# Designing a nanobody against a thiamine-binding domain protein

The target is a thiamine-binding protein domain-containing protein from Actinomycetota.

Target sequence: MADITIEFTIEPFTDGAPGAHVTRAIEAVEALGISVEIGPFGSTVRVDETRAGEVLSALTTAAYANGATHVTIDTEKSASA

Starting nanobody, numbered sequentially along the chain: EVQLVESGGGVVQPGGSLRLSCAASGSTSGIRREYWYRQAAGIERELIATINRHGYTLYVDSVKGRFTISRDNSENTMYLQMNSLRAEDTGLYYCAARVRDGDDYYYYWGQGTLVTVSS

Predicted structure:
Amino acid sequence: MADITIEFTIEPFTDGAPGAHVTRAIEAVEALGISVEIGPFGSTVRVDETRAGEVLSALTTAAYANGATHVTIDTEKSASA
Amino acid sequence: EVQLVESGGGVVQPGGSLRLSCAASGSTSGIRREYWYRQAAGIERELIATINRHGYTLYVDSVKGRFTISRDNSENTMYLQMNSLRAEDTGLYYCAARVRDGDDYYYYWGQGTLVTVSS
């Protein structure tokens, strides 16, 4: 069941090609078997509520390990289908 | 559904300032992120600034330090304060919003407001 939507942004913003802080964070989430919808200023993940913490840990750890200076996270419960 | 209406465009000299507005109406509680885009004649529309529902702002490098995005939630209106305008800022400026409805996200666009920077 997918219960949580997570929107996140990772700075610095790099117009054009995303830097390692962004690409490594997305890779870390995808390594958990979770698809990331990539947008121009931010990305979105939809995940089961029991795995939301795991996603937050993976994305923030990878972002800051690779040069991020700021991460914003907005989570909310998805309407179940 | 959300409707977006831009205003505030006009003609200004280089170095001048303009403030654009984007008034939102309809089901505005679903707005998760709002955007400013611009399009010069003959080139692709480019995203220049964004603000999330918590007020966090991001800018492309070409406008950092000159443009400020803000929002007045009581009026459901987003603003773009444009300072130190240059000829290359000339173009049609659009607002857009990413809006959640149920499990789906939708994008809504305004019709644009023209900014001309010329001496």
């Amino acid at each position: 069941m997918a219960d949580i939507t997570i929107e996140f942004t990772i700075e610095p913003f790099t117009d054009g090609a995303p830097g390692a802080h962004v690409t490594r964070a997305i890779e870390a989430v995808e390594a958990l078997g979770i698809s990331v919808e990539i947008g121009p200023f931010g990305s979105t993940v939809r995940v089961d509520e029991t795995r939301a913490g795991e996603v937050l840990s993976a994305l923030t750890t990878a972002a800051y390990a690779n040069g991020a200076t700021h991460v914003t996270i907005d989570t909310e419960k998805s309407a179940s289908a | 559904e959300v409707q977006l209406v831009e205003s505030g465009g006009g003609v200004v000299q280089p170095g001048g300032s303009l403030r654009l507005s984007c008034a939102a109406s309809g089901s505005t509680s679903g707005i998760r992120r709002e955007y400013w885009y611009r399009q010069a004649a003959g080139i692709e529309r480019e995203l220049i600034a964004t603000i999330n529902r918590h007020g966090y702002t991001l800018y492309v490098d070409s406008v950092k330090g000159r443009f400020t995005i803000s929002r007045d939630n009581s009026e459901n209106t987003m603003y773009l304060q444009m300072n130190s305008l240059r000829a290359e800022d000339t173009g049609l400026y659009y607002c857009a919003a990413r809006v959640r409805d149920g499990d789906d996200y939708y994008y809504y666009w305004g019709q644009g407001t023209l900014v001309t920077v010329s001496s």

Every structure and binding outcome here is computed, not measured.

## Candidate 1

Q: Arg98, in the binder's CDR3, hydrogen-bonds to target Thr44. Would arginine 98 to tryptophan be an affinity-maturing change?

A: No, predicted affinity stays about flat, and the starting design remains the running best. Tryptophan rests against target Glu7, while binder Asp103 loses its salt bridge to target Arg46. The new packing may merely offset the lost polar contacts.

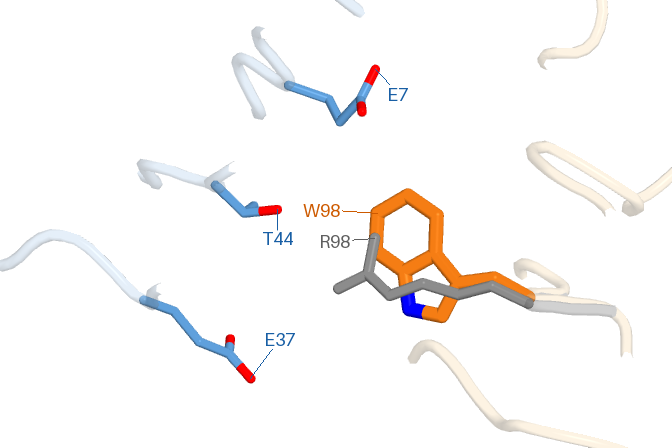
Arginine 98 to tryptophan, with the old side chain gray, the new one orange, and target Glu7, Glu37 and Thr44 blue. In every panel, a dashed line is a polar contact in that particular model; the text follows the consensus of the predictions, so the two can differ.

## Candidate 2

Q: Leu58 in CDR2 lies against target Glu11. Is leucine 58 to isoleucine something I'd regret ordering?

A: Not really; modelled binding is essentially unchanged, so leucine stays. Isoleucine reaches target Thr9, Glu11, Phe13 and Phe41, but touching more residues need not mean a better fit.

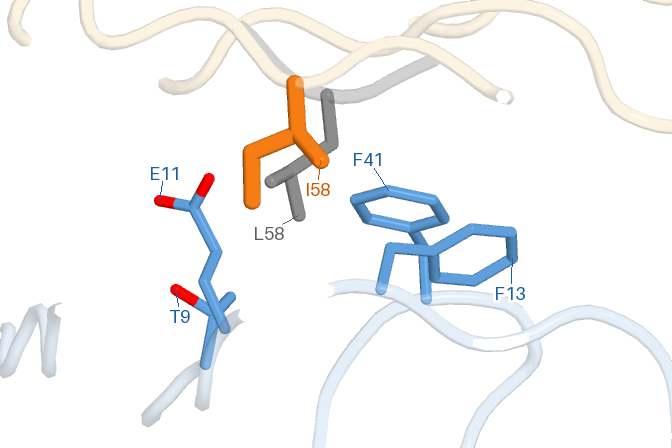
Leucine 58 to isoleucine, with target Thr9, Glu11, Phe13 and Phe41.

## Candidate 3

Q: Arg33 in CDR1 forms a salt bridge with target Glu7. How does arginine 33 to histidine affect the thermodynamic favorability of binding?

A: It is predicted to go down, so arginine stays. The nanobody can no longer be placed reliably. Histidine, shorter and mostly neutral, is probably a poor substitute beside an acid.

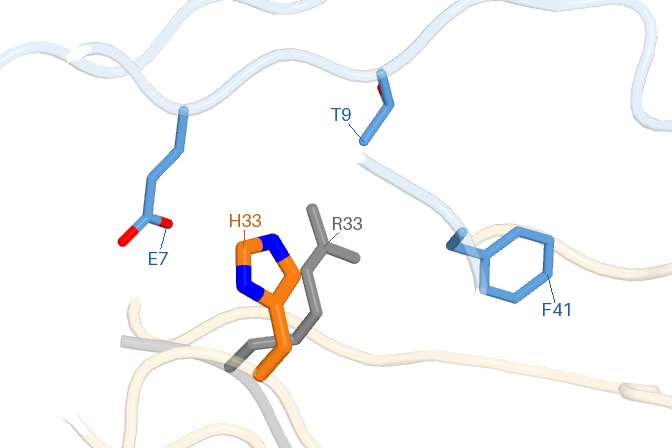
Arginine 33 to histidine, with target Glu7, Thr9 and Phe41.

## Candidate 4

Q: Tyr59 in CDR2 makes no consistent contact with the target. Would tyrosine 59 to methionine mature affinity?

A: No, computed affinity is about level, and the change is dropped. Methionine finds no steady partner either. The salt bridge from binder Asp103 to target Arg46 disappears at no evident cost.

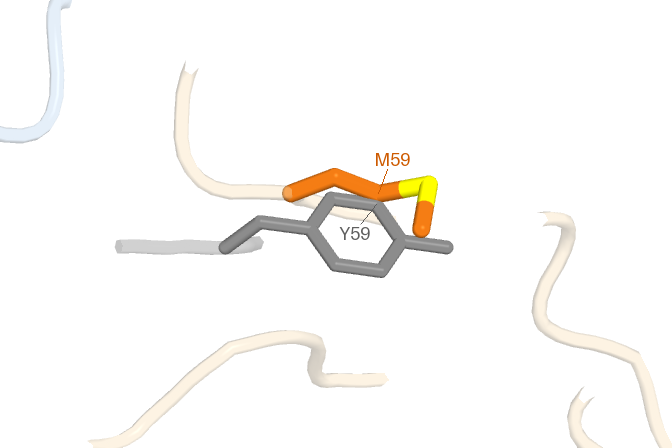
Tyrosine 59 to methionine, with no target residue near enough to draw.

## Candidate 5

Q: Asp103 in CDR3 presses against target Arg46, pairs with its charge and hydrogen-bonds to the backbone of target Ala79. Would I regret ordering aspartate 103 to lysine?

A: Not really; predicted binding is much the same, and aspartate stays. Residue 103 now makes only a backbone hydrogen bond to target Arg46. Tolerance of a reversed charge suggests that the salt bridge contributes little.

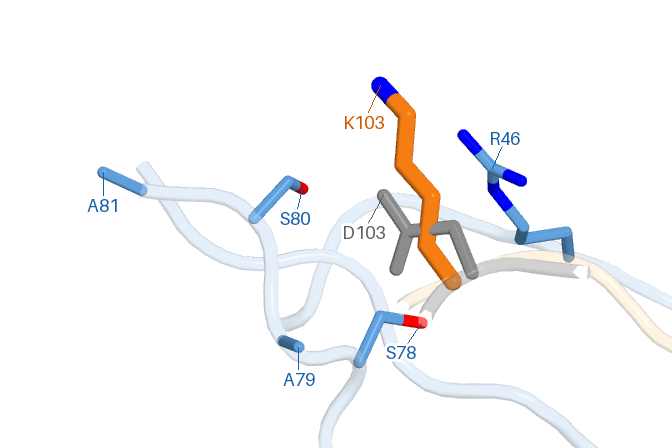
Aspartate 103 to lysine, with target Arg46 and Ser78 through Ala81.

## Candidate 6

Q: Take binder Asp103 again, with its links to target Arg46 and Ala79. How does aspartate 103 to threonine affect the favorability of binding?

A: It is practically unaffected in the prediction, and the running best stands. Threonine also makes a backbone hydrogen bond to target Arg46, and binder Val60 gains contact with target Phe41. A backbone bond could explain why such different side chains serve equally well.

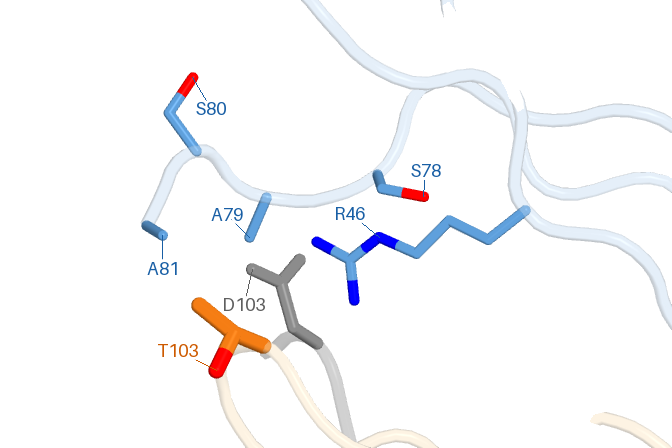
Aspartate 103 to threonine, with target Arg46 and Ser78 through Ala81.

## Candidate 7

Q: Tyr56 in CDR2 hydrogen-bonds to target Glu11 and leans on target His70 and Thr72. Would tyrosine 56 to histidine mature affinity?

A: No, expected affinity stays roughly flat, so histidine is not adopted. It retains only the Thr72 contact, and binder Asp103 loses its bond to the backbone of target Ala79. Tyrosine's additional contacts apparently count for little.

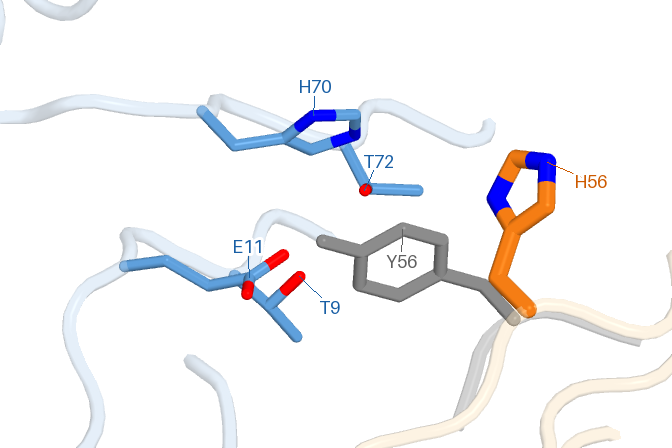
Tyrosine 56 to histidine, with target Thr9, Glu11, His70 and Thr72.

## Candidate 8

Q: In CDR3, Arg98 hydrogen-bonds to target Thr44, while Tyr107 has no steady target partner. Would I regret ordering arginine 98 to tryptophan together with tyrosine 107 to glutamate?

A: No, the pair improves predicted binding and gives a new running best. Trp98 covers target Glu7, Phe41, Gly42 and Thr44, and Glu107 meets target Pro40 and Phe41. Binder Arg32 gains salt bridges to target Glu7 and Asp74. Meanwhile, binder Arg33 gives up its Glu7 bridge, and binder Arg100 loses packing on target Glu76 and a bond to the backbone of target Lys77.

Tryptophan alone made no clear difference, so the gain presumably comes from Glu107 or from the combination.

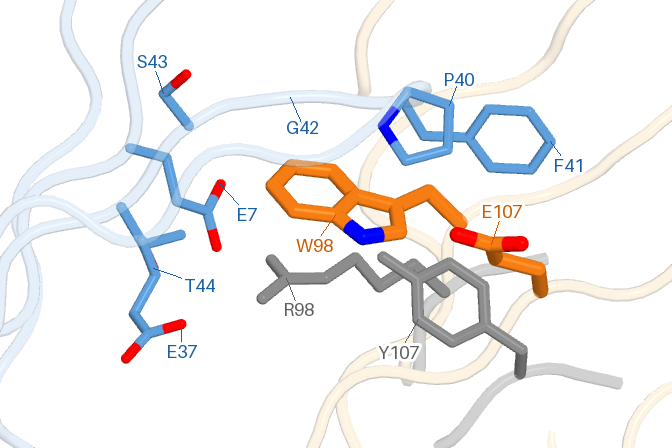
Arginine 98 to tryptophan and tyrosine 107 to glutamate, with target Glu7, Glu37 and Pro40 through Thr44.

## Candidate 9

Q: In the running best's CDR3, Tyr105 hydrogen-bonds to target Glu7 and lies against it and Thr44, while Glu107 touches target Pro40 and Phe41. How do tyrosine 105 to lysine and glutamate 107 to lysine together affect favorability?

A: Computed favorability falls sharply, and both are discarded. No dependable binding arrangement emerges. Losing the ring or adding positive charge to an arginine-rich binding face could be responsible, but neither change is isolated.

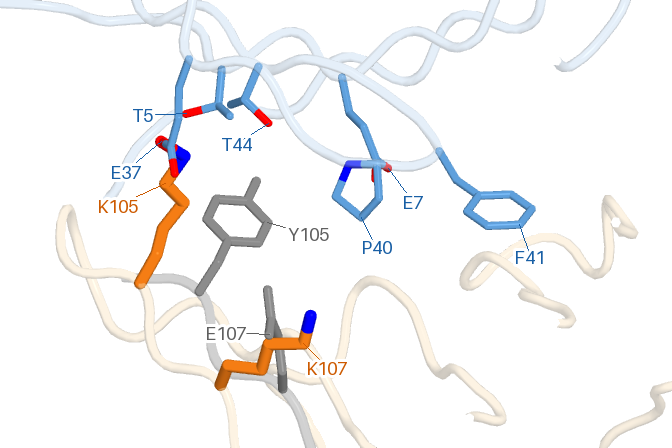
Tyrosine 105 and glutamate 107 each to lysine, with target Glu7, Pro40, Phe41 and Thr44.

## Candidate 10

Q: Binder Arg33 now touches target Thr9 and bonds to the backbone of target Phe41. Binder Asp103 pairs with target Arg46 and bonds to target Ala79 and Ser80. Would arginine 33 to leucine plus aspartate 103 to serine mature affinity?

A: No, they erode predicted affinity severely, and neither is kept. The binder's placement becomes uncertain. Earlier single changes make position 33 the likelier cause, though those were made in the starting design.

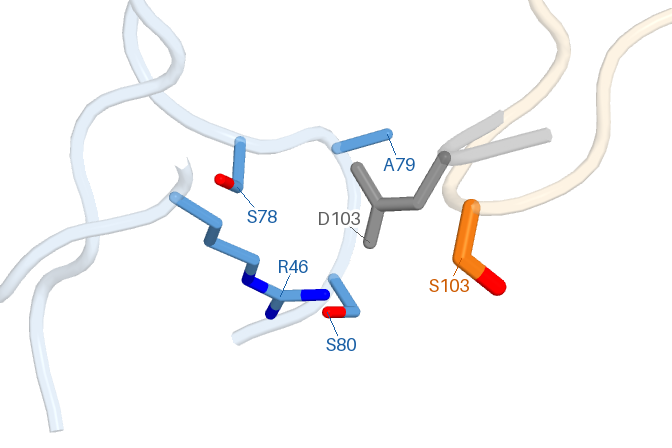
Aspartate 103 to serine, overlaid on the running best's pose, with target Arg46, Ser78, Ala79 and Ser80.

## Candidate 11

Q: Tyr35 in CDR1 and Ala96 in CDR3 both touch target Phe41, and the tyrosine also hydrogen-bonds to its backbone. Would I regret ordering tyrosine 35 to asparagine with alanine 96 to valine?

A: Probably; modelled binding gets worse, and the running best stands. The complex is too uncertain to show new contacts. Asparagine may fall short of Phe41, or valine may crowd it.

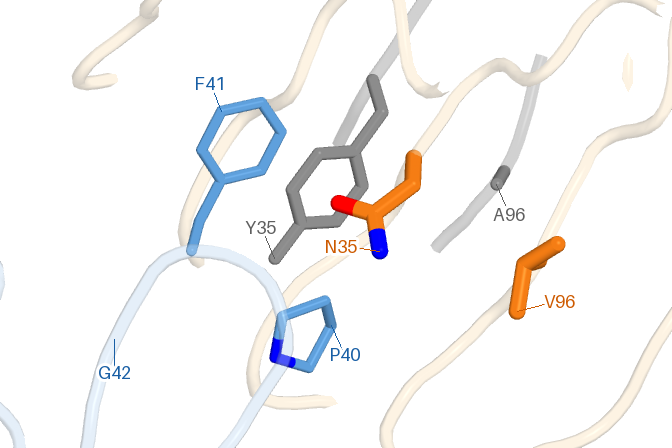
Tyrosine 35 to asparagine and alanine 96 to valine, with target Pro40, Phe41 and Gly42.

## Candidate 12

Q: Leu58 in CDR2 now rests on target Glu11 and Phe13. How does leucine 58 to tyrosine affect the favorability of binding?

A: It is predicted to go up, and Tyr58 joins the running best. Tyrosine has the same partners. Elsewhere, binder Asp103 gains contact with target Ser78, and binder Tyr56 leaves target Thr72. Since isoleucine brought no benefit earlier, a broad aromatic ring may suit Phe13 better than a branched aliphatic chain.

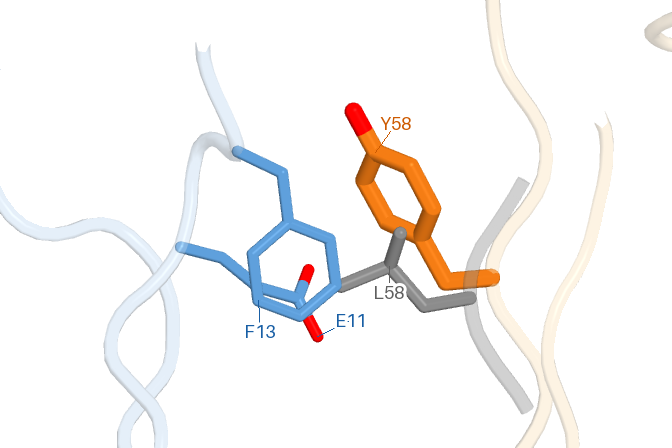
Leucine 58 to tyrosine, with target Glu11 and Phe13.

## Candidate 13

Q: In CDR3, Gly102 just grazes target Ala79, and Glu107 lies on target Pro40 and Phe41. Would glycine 102 to tyrosine plus glutamate 107 to valine mature affinity?

A: No, computed affinity erodes greatly, and both are dropped. Tyr102 still only brushes Ala79, and Val107 keeps Phe41 but loses Pro40. Binder Asp103 sheds contacts with target Ser78, Ala79 and Ser80. The loop may need glycine's flexibility, glutamate's reach or charge, or both residues.

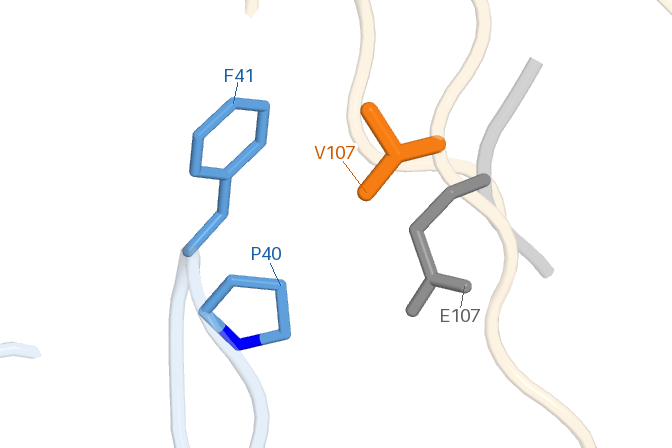
Glutamate 107 to valine, with target Pro40 and Phe41.

## Candidate 14

Q: Arg32 in CDR1 forms salt bridges with target Glu7, Asp74 and Glu76. Is arginine 32 to threonine something I'd regret ordering?

A: Probably; predicted binding gets far worse, so arginine stays. No trustworthy pose remains. A short, neutral side chain presumably can neither span this acidic cluster nor balance its charge.

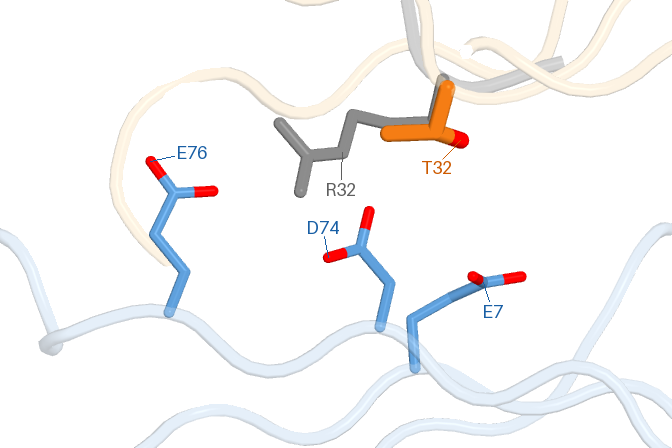
Arginine 32 to threonine, with target Glu7, Asp74 and Glu76.

## Candidate 15

Q: Trp98 in CDR3 covers target Glu7, Phe41, Gly42 and Thr44. How is favorability affected by changing tryptophan 98 back to arginine?

A: It drops steeply in the prediction, and tryptophan is retained. Arg98 bonds to target Thr44 and pairs with target Glu7, while binder Arg32 loses its hold on that acid. The two arginines may compete for it. This reversal indicates that Glu107 does not deliver the earlier gain without Trp98.

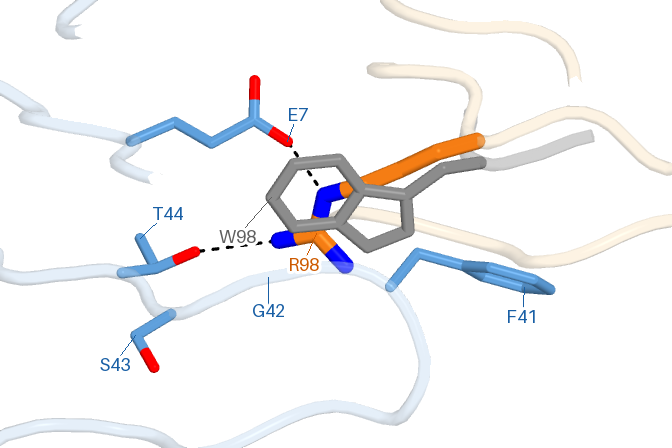
Tryptophan 98 to arginine, with target Glu7 and Phe41 through Thr44.

## Candidate 16

Q: Tyr56 in CDR2 now hydrogen-bonds to target Glu11 and sits against it and His70. Would tyrosine 56 to arginine mature affinity?

A: Yes, predicted affinity rises greatly, making this the running best. Arg56 forms a salt bridge with target Glu11 and both touches and hydrogen-bonds to target His70. Binder Thr50 also gains contact with target Phe13. Long reach with a full positive charge probably supplies what tyrosine and histidine lack.

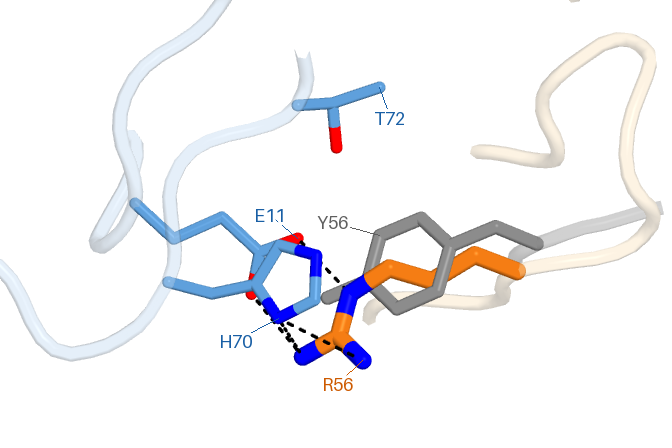
Tyrosine 56 to arginine, with target Glu11, His70 and Thr72.

## Candidate 17

Q: Binder Trp98 still spans target Glu7, Phe41, Gly42 and Thr44. Would I regret ordering tryptophan 98 to leucine?

A: Probably; modelled binding is far weaker, so tryptophan stays. Leucine reaches only Glu7 and Phe41. Binder Arg32 loses its bridges to target Glu7 and Asp74, and binder Arg33 takes over Glu7. Hydrophobicity alone seems insufficient: the large ring may both cover the surface and help position Arg32.

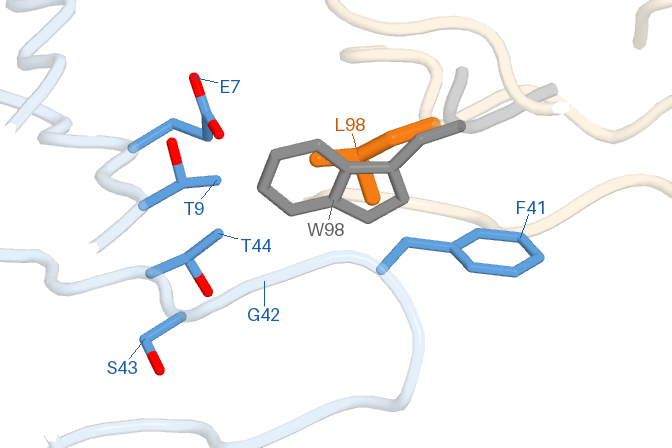
Tryptophan 98 to leucine, with target Glu7, Thr9 and Phe41 through Thr44.

## What this target wants from a binder

The best design overall carries tyrosine 56 to arginine, leucine 58 to tyrosine, arginine 98 to tryptophan and tyrosine 107 to glutamate. It is predicted to bind far better than the start, with a confidently modelled interface.

Final sequence: EVQLVESGGGVVQPGGSLRLSCAASGSTSGIRREYWYRQAAGIERELIATINRHGRTYYVDSVKGRFTISRDNSENTMYLQMNSLRAEDTGLYYCAAWVRDGDDYYEYWGQGTLVTVSS

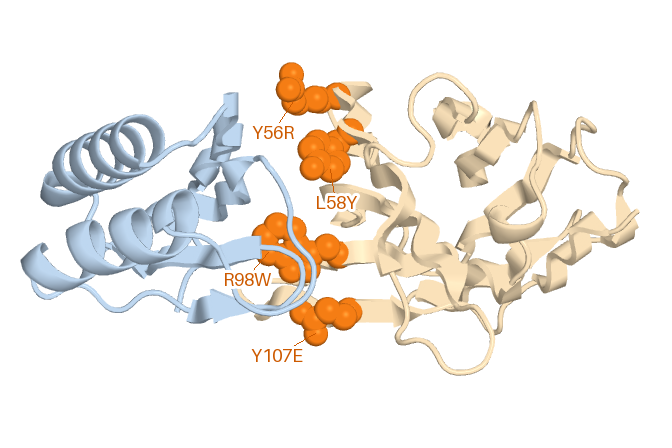
The whole final complex, with the target pale blue, the binder pale orange and side chains that differ from the start as orange spheres.

The predictions favor long, positive side chains facing the target's acidic strands. Binder Arg32 engages target Glu7, Asp74 and Glu76, while binder Arg56 engages target Glu11. Binder Arg53 and Arg100 add salt bridges, though neither was varied.

They also favor aromatic packing: binder Tyr58 against target Phe13, and binder Trp98, accompanied by Glu107, against target Phe41 and its neighbors. Binder Tyr35, Ala96, Gly102 and Tyr105 look worth keeping, although that evidence comes only from paired changes.

The predictions argue against shortening and neutralizing binder Arg32 or Arg33, replacing Trp98 with leucine or arginine, and putting lysines at both 105 and 107. Binder positions 59 and 103 tolerate the single changes tried in the starting design, but those bring no predicted gain.